Q: The target is the dynein light chain from Digenea, with this sequence: MVDRLAEIKCVEMPIEMQEEAVRTANEALDSYSEDYEIAAYLRQRFDKLYKPVWHCFVGRSFGGSVAYEEHHFIYFTLRKRAFMLYKWS
The starting binder, a 68-residue minibinder, has this one: GPIIDIPSPKGGVVAVSMPIPDDPEINKKMARGFLKNLRRMLESVKDDPELKKNLEEIIKEVEAIVNQ

The predicted pose of the binder on its target:
């Protein structure tokens, strides 16, 4: 069973950046157990790789409406967590 | 920028991360932008009382940054 495969639910983001989001989420889940630590890891990584300002929400199951910078939004599930990662300032 | 709507399943609680810049005026500007999105999310999920309460708590924290 491959539980490290993400299900991308909604996306407006270049494919290489999507791959980085999933890779980074897997790293965070391997390193941290608390959702706030996982969210911080993704946000800090993306600020470094793709210039600030990034926001990351992590939870069991959630939704909502946000504004984002064009081509910088992804919402996916991985290992029973939902991730929303987007650029906005 | 564009706005996206993610359907909210029930029973959500979220953790969120945003940077806290050292410059107070930059911090307030970023907090105002984030606050707009938090309020947008709150309005879009009012049929999920657990997430609504969670977002209200986050909003209070961000409002404190704007008002300091």
């Amino acid at each position: 069973m491959v539980d490290r495969l993400a299900e991308i639910k909604c996306v407006e983001m270049p494919i290489e950046m999507q791959e980085e989001a999933v890779r980074t989420a897997n790293e965070a889940l391997d390193s941290y157990s608390e959702d706030y630590e996982i969210a911080a890891y993704l946000r800090q990584r993306f600020d470094k790789l793709y210039k600030p300002v990034w926001h990351c929400f992590v939870g069991r199951s959630f939704g909502g409406s946000v504004a984002y910078e064009e081509h910088h939004f992804i919402y996916f599930t991985l290992r029973k967590r939902a991730f929303m990662l987007y650029k906005w300032s | 920028g564009p706005i996206i709507d993610i359907p909210s399943p029930k029973g959500g609680v979220v953790a969120v991360s945003m940077p806290i810049p050292d410059d107070p005026e930059i911090n307030k500007k970023m907090a105002r932008g984030f606050l707009k999105n938090l309020r947008r999310m709150l309005e879009s999920v009012k049929d999920d009382p657990e997430l609504k309460k969670n977002l209200e708590e986050i909003i209070k924290e961000v409002e404190a940054i704007v008002n300091q």
The structures and the verdicts on binding are all computed, and no experiment stands behind them. Take A15→R/M30→L first. A15 is on a binder strand, where its backbone pairs with the target's V58 and its side chain packs against the target's D35 and Y36. M30, on the binder's first helix, packs against the target's V53. Does this variant bring about stronger predicted binding than that of the working design, which for now is the starting one?

A: No, predicted binding weakens greatly. The model no longer settles on a way for the two proteins to dock, so there are no new contacts to read. Arginine is much larger than alanine and probably too big for the spot beside D35 and Y36, though with two replacements made together neither can be blamed alone. The working design stays as it is.

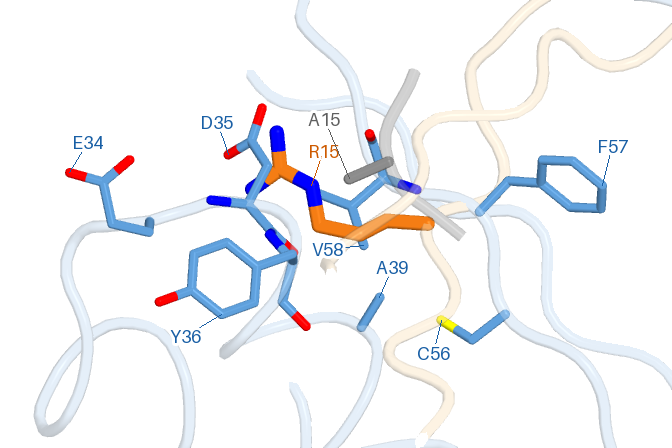
A15→R laid onto the earlier design's pose, with the old side chain in gray, the new one in orange and target residues including D35, Y36 and V58 in blue. These views use one predicted model apiece and draw its polar contacts as dashes; the text goes by what most predictions agree on, which may be fewer bonds.

Q: Next is I6→Q. I6 is on the binder's first strand. Its backbone pairs with the target's G64, and its side chain sits among the target's C10, G63, F73, Y75 and M84. Does the I6→Q variant retain less predicted affinity for the target than the working design?

A: Yes, it is expected to retain far less. No dependable docked arrangement comes out, so glutamine's own contacts can't be described. The likely reason is polarity: isoleucine is greasy and suits a pocket lined by F73, Y75 and M84, while glutamine brings a polar group into it. This is a single replacement, so the loss belongs to it. It is not kept.

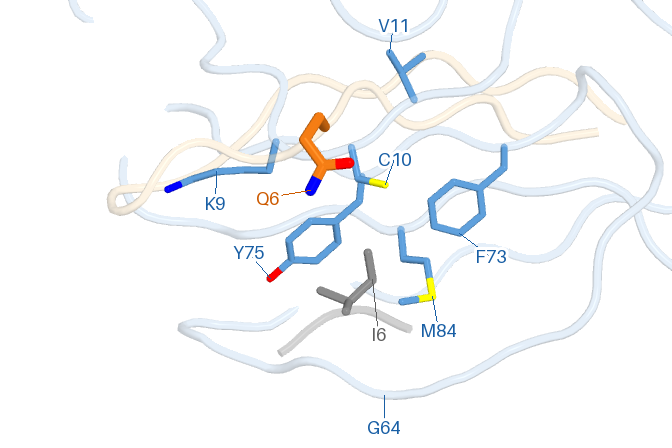
I6→Q laid onto the earlier design's pose, with the target's C10, G64, F73, Y75 and M84 among the residues drawn.

Q: Now I4→M/S8→T/G11→W. I4, also on the first strand, pairs through its backbone with the target's V66 and packs on C10, Y68 and F73. S8, in the loop that follows, packs on the target's G63, and G11, further along that loop, only grazes R60 and S61. Going by the predictions, is this variant something I'd regret ordering, binding-wise?

A: Probably; predicted binding gets much worse. Again the docking can't be trusted, and the contacts of the new residues are unknown. Tryptophan in place of glycine is the biggest change in size and may crowd the loop, but the three replacements aren't separated here. The working design is unchanged.

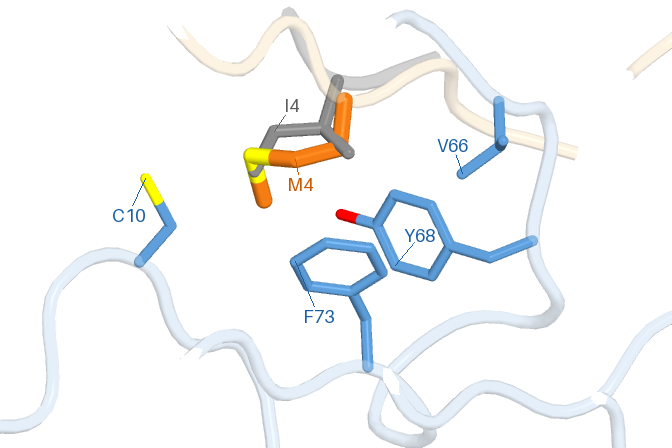
I4→M beside the target's C10, V66, Y68 and F73.

Q: What about S8→H/L38→V? S8 packs on the target's G63, and L38, on the first helix, packs on the target's F57. Does this variant confer improved predicted recognition of the target?

A: No, predicted recognition worsens, though the docked arrangement survives. H8 still packs on G63, but V38 hardly reaches F57. Elsewhere, the binder's M41 gains the target's M84 while I6 loses C10. Valine is shorter than leucine, which probably explains the weaker hold on F57; how much of the decline that accounts for is unclear. Neither replacement is kept.

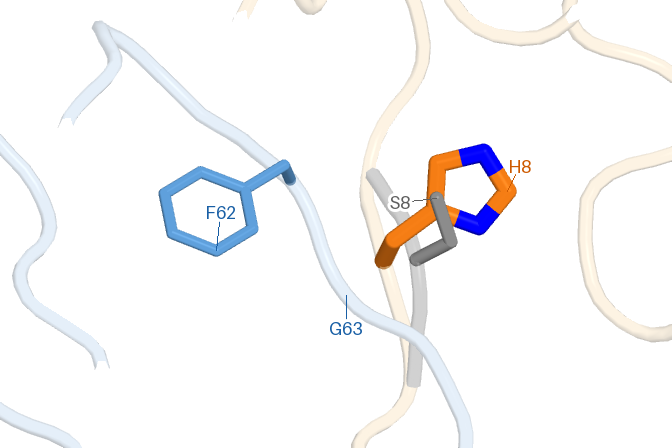
S8→H beside the target's F62 and G63.

Q: Then G11→Q alone. G11 is the loop glycine that lightly touches the target's R60 and S61. Does it bring about stronger predicted binding than that of the working design?

A: No, predicted binding weakens greatly, and no reliable docking is left to inspect. Such light contacts don't explain so large a loss. The plainest guess is size: glycine has no side chain, and this stretch of loop may have no room for one. The glycine stays.

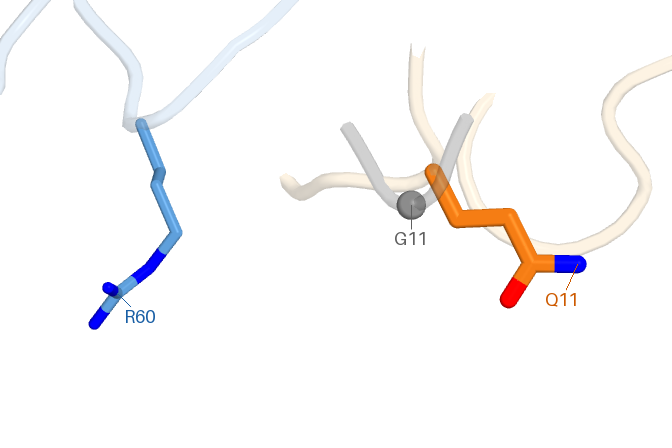
G11→Q beside the target's R60.

Q: Consider P9→E/M30→Y/R32→K. P9, in the same loop, packs on the target's S61 and F62. M30 packs on V53 from the helix, and R32, also on the helix, has no lasting contact with the target. Does this variant retain less predicted affinity than the working design?

A: No, it is predicted to hold more. E9 makes no lasting contact, Y30 still packs on V53, and K32 touches nothing steadily, as R32 did. M41 gains the target's M84, while I6 loses C10 and S8 loses G63. These contacts don't clearly explain the improvement, and the credit can't be divided. All three replacements are carried forward.

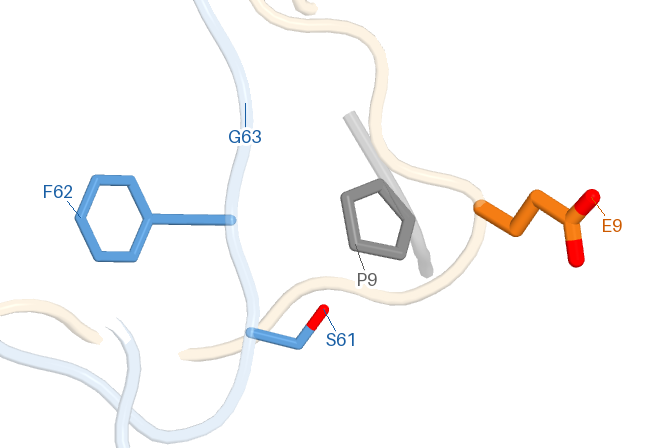
P9→E beside the target's S61, F62 and G63.

Q: On that new working design, try G1→Y/S17→L/M18→Q. G1 merely brushes the target's Y68 and W88. S17, on the second strand, packs on the target's A39, A40 and R43, hydrogen-bonds to R43 and pairs through its backbone with C56. M18, just after it, lightly touches R43, W54 and H55. Is this something I'd regret ordering, on the predicted binding?

A: Probably; predicted binding gets much worse, with no believable docked complex. Leucine can't replace serine's side-chain hydrogen bond to R43, which may be part of the trouble, but the three replacements arrive together. None is kept.

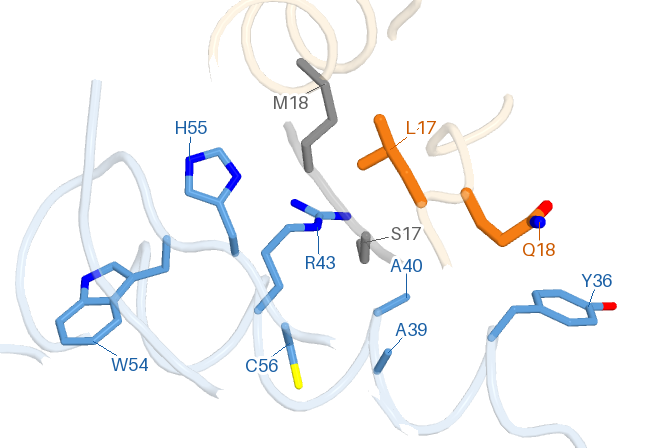
S17→L and M18→Q beside target residues including A39, A40, R43, W54 and C56.

Q: Next, V13→P/G33→E. V13 is a loop residue that skims the target's V58, G59 and R60. G33, on the helix, uses its backbone to hydrogen-bond to the target's W88. Does this variant confer improved predicted recognition of the target?

A: Yes, predicted recognition improves. P13 still skims V58 and G59. E33 hydrogen-bonds to W88 and also packs on the target's S89. Nearby, E9 gains a hydrogen bond to S61, and V14 packs on V58. A likely reason is that glutamate supplies a polar side chain where glycine had none, though proline's share is unknown. Both replacements join the working design.

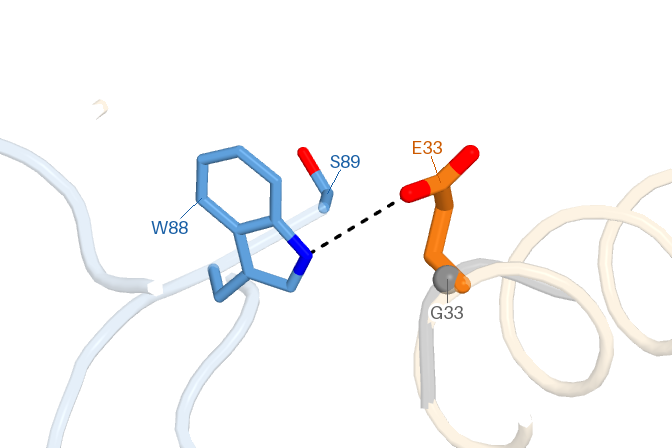
G33→E beside the target's W88 and S89.

Q: And N27→A? N27 is near the start of the helix and has no lasting contact with the target. Does it bring about stronger predicted binding than that of the working design?

A: Yes, stronger binding is predicted. A27 doesn't touch the target steadily either, and in the loop E9 and the backbone of G11 each lose a hydrogen bond with S61. The contacts therefore don't explain the gain. As the only replacement made, it does earn the credit, and it is carried forward.

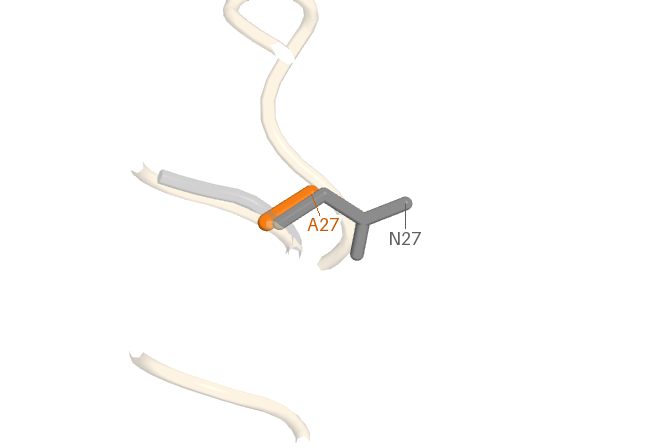
N27→A on the binder's helix, with no target residue close enough to be drawn.

Q: Now E33→R/S44→G. E33 hydrogen-bonds to the target's W88 and packs on S89. S44, further down the helix, hydrogen-bonds through its side chain to the backbone of the target's S65. Does this variant retain less predicted affinity than the working design?

A: No, it is predicted to retain about the same. R33 packs on W88 and S89 and hydrogen-bonds to the backbone of S89, while G44 has no lasting contact. M41 gains G63 but loses its backbone hydrogen bond with S65, and R40 loses V66. Perhaps what arginine gains offsets what glycine, lacking a side chain, gives up. The working design keeps E33 and S44.

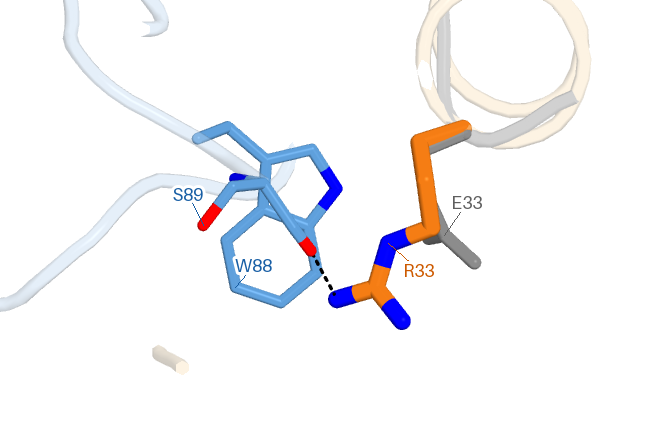
E33→R beside the target's W88 and S89.

Q: Back to the first strand with I4→H. In the working design, I4's backbone hydrogen-bonds to the target's S65 and pairs with V66, while its side chain packs on Y68 and F73. Going by the predictions, would I regret ordering this one, binding-wise?

A: Probably; predicted binding gets much worse. Yet H4 still pairs with V66 and packs on Y68 and F73, adding C10, and the neighboring I3 gains V66. Only the backbone bond to S65 goes. Histidine is more polar than isoleucine and may sit poorly against these mostly greasy neighbors, but the contacts alone don't account for so large a drop. I4 stays.

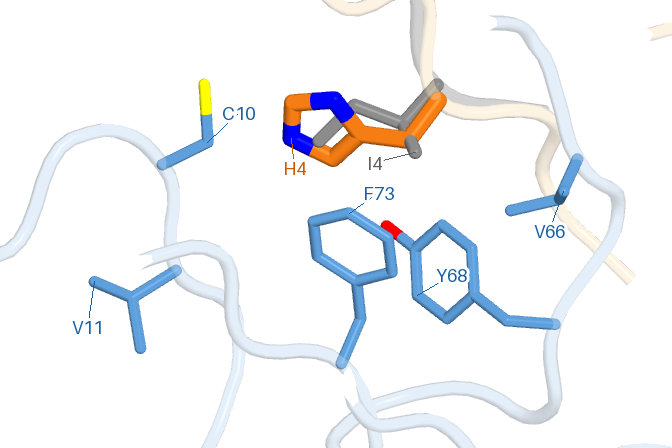
I4→H beside target residues including C10, V66, Y68 and F73.

Q: What of P19→I? P19, in the loop before the helix, packs on the target's R43 and V53. Does this variant confer improved predicted recognition of the target?

A: No; predicted recognition is about the same. I19 only grazes R43, D47, V53 and W54, but M18 now packs on V53 and H55, and Y30 reaches S89. One greasy residue replaces another, and the neighbors seem to make up for the looser fit. P19 is retained.

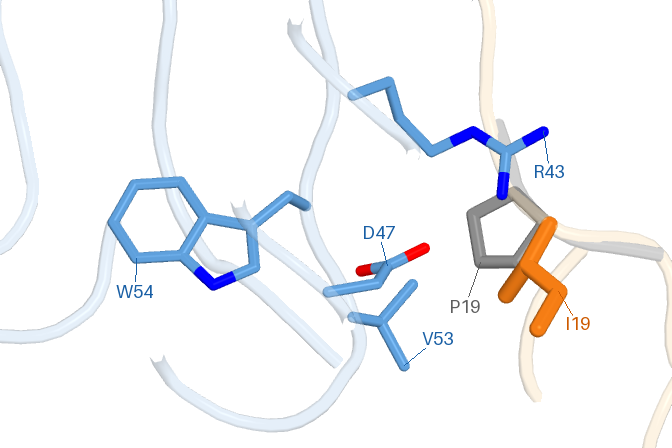
P19→I beside the target's R43, D47, V53 and W54.

Q: Same position, different chemistry: P19→E/V45→T. P19 packs on the target's R43 and V53, and V45, just past the helix, lightly touches G63 and G64. Does this bring about stronger predicted binding than that of the working design?

A: No, predicted binding weakens. E19 lies close to the target's D47, T45 only grazes G63, and M18 gains H55. Glutamate and aspartate are both negative, so repulsion is a likely cause, although threonine's part isn't separated. Neither replacement is kept.

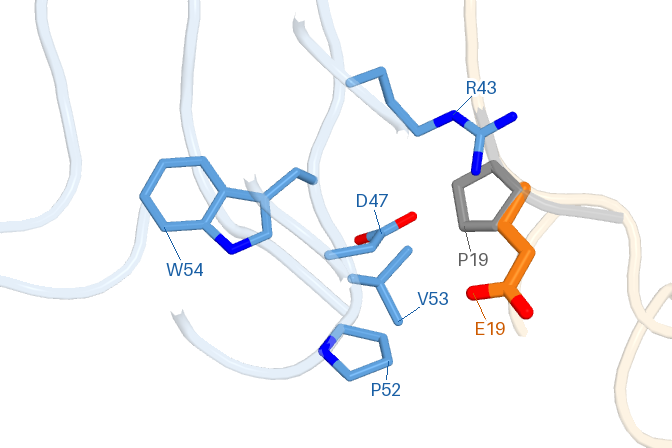
P19→E beside target residues including R43, D47, V53 and W54.

Q: Next, I4→F/N37→H. I4 has the contacts already described, with S65, V66, Y68 and F73. N37, on the helix, packs on the target's V66 and A67, and its side chain hydrogen-bonds to A67's backbone and to Y86. Does this variant retain less predicted affinity than the working design?

A: Yes, it is expected to retain far less. F4 still pairs with V66 and packs on C10, Y68 and F73, but loses the backbone bond to S65. H37 packs on A67, Y86 and W88 and hydrogen-bonds to Y86 and W88, but no longer to A67's backbone. M41 picks up F62 and loses its contacts with S65 and V66. Phenylalanine's larger ring may disturb the strand, though histidine could equally be at fault. The working design stands.

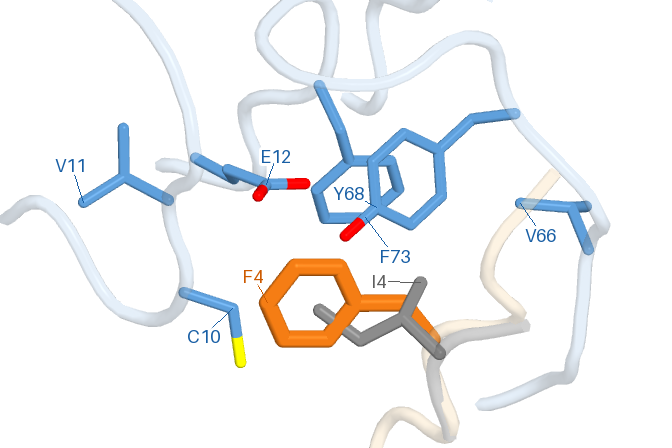
I4→F beside target residues including C10, V66, Y68 and F73.

Q: Then P2→A/E33→Y. P2, at the start of the binder, pairs through its backbone with the target's Y68 and packs on Y68 and E70. E33 hydrogen-bonds to W88 and packs on S89. Is this something I'd regret ordering, on the predicted binding?

A: Probably; predicted binding gets much worse. A2 keeps its pairing and packing with Y68 but loses E70, as its smaller side chain might suggest. Y33 packs on S89 without the bond to W88. G11's backbone loses R60, and M41 trades V66 for F62. The two replacements can't be told apart, and neither is kept.

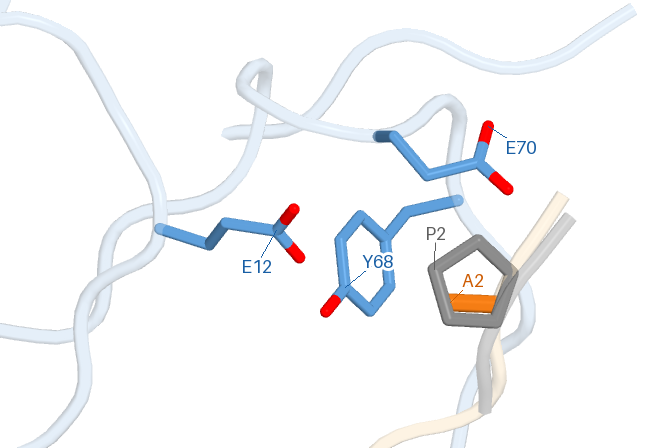
P2→A beside the target's E12, Y68 and E70.

Q: Now S8→D/A15→E/M41→E. S8 packs on the target's F62. A15 pairs with V58 and packs on D35 and Y36. M41, on the helix, packs on F57, G64, V66 and M84 and pairs through its backbone with S65. Does this variant confer improved predicted recognition of the target?

A: No, predicted recognition worsens greatly, and the model offers no firm placement from which to read contacts. All three new side chains are acidic. A charge at 41 would probably suit the greasy F57, V66 and M84 badly, but the shares can't be separated. None is adopted.

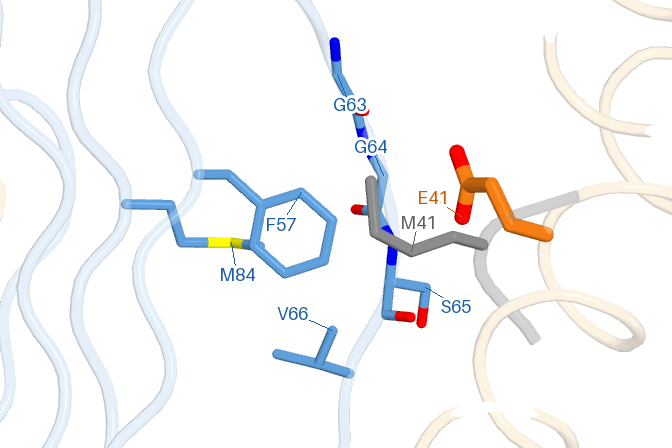
M41→E laid onto the earlier design's pose, with the target's F57, G64, S65, V66 and M84 among the residues drawn.

Q: Which design is best overall, then?

A: The one carrying P9→E, V13→P, N27→A, M30→Y, R32→K and G33→E, which is predicted to bind far better than the start. Its sequence is: GPIIDIPSEKGGPVAVSMPIPDDPEIAKKYAKEFLKNLRRMLESVKDDPELKKNLEEIIKEVEAIVNQ

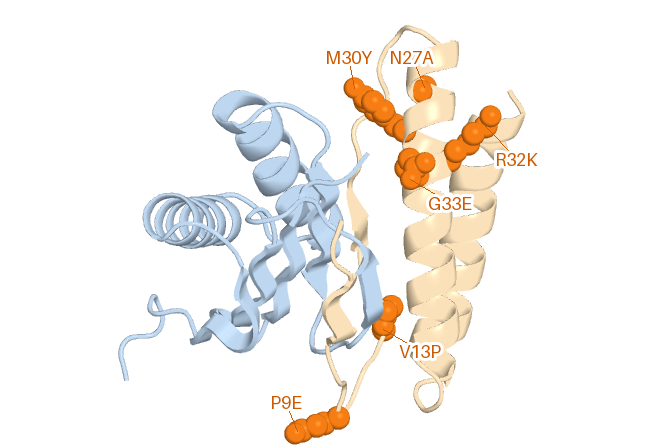
The whole final complex, target in pale blue and binder in pale orange, with the side chains that differ from the start shown as orange spheres.

Q: So what does this target want from a binder?

A: The predictions favor a greasy first strand. I6 belongs among the target's F73, Y75 and M84, and glutamine alone is enough to spoil it. I4 also looks best left as isoleucine: histidine alone fails there, while methionine and phenylalanine fail only in company.

In the loop, the predictions favor glycine at 11, where even glutamine by itself is costly. On the second strand they lean toward a small residue at 15, beside D35 and Y36, and toward serine at 17, bonded to R43, though every test of those two came with other replacements.

At 19, by R43 and V53, proline and isoleucine are predicted to do about equally well. An acid there is best avoided, since D47 is close, with some doubt because V45 changed too.

On the helix, L38 and M41 give F57 greasy partners, and shortening the first or charging the second appears unwise, though neither was tested alone. N37 bonds to A67's backbone and looks worth keeping, with the same caution. Position 33 favors a side chain that can hydrogen-bond near W88 and S89; glutamate and arginine both manage it. Tyrosine at 30 keeps the contact with V53. Finally, alanine at 27 is a reminder that a replacement can improve the prediction without touching the target at all.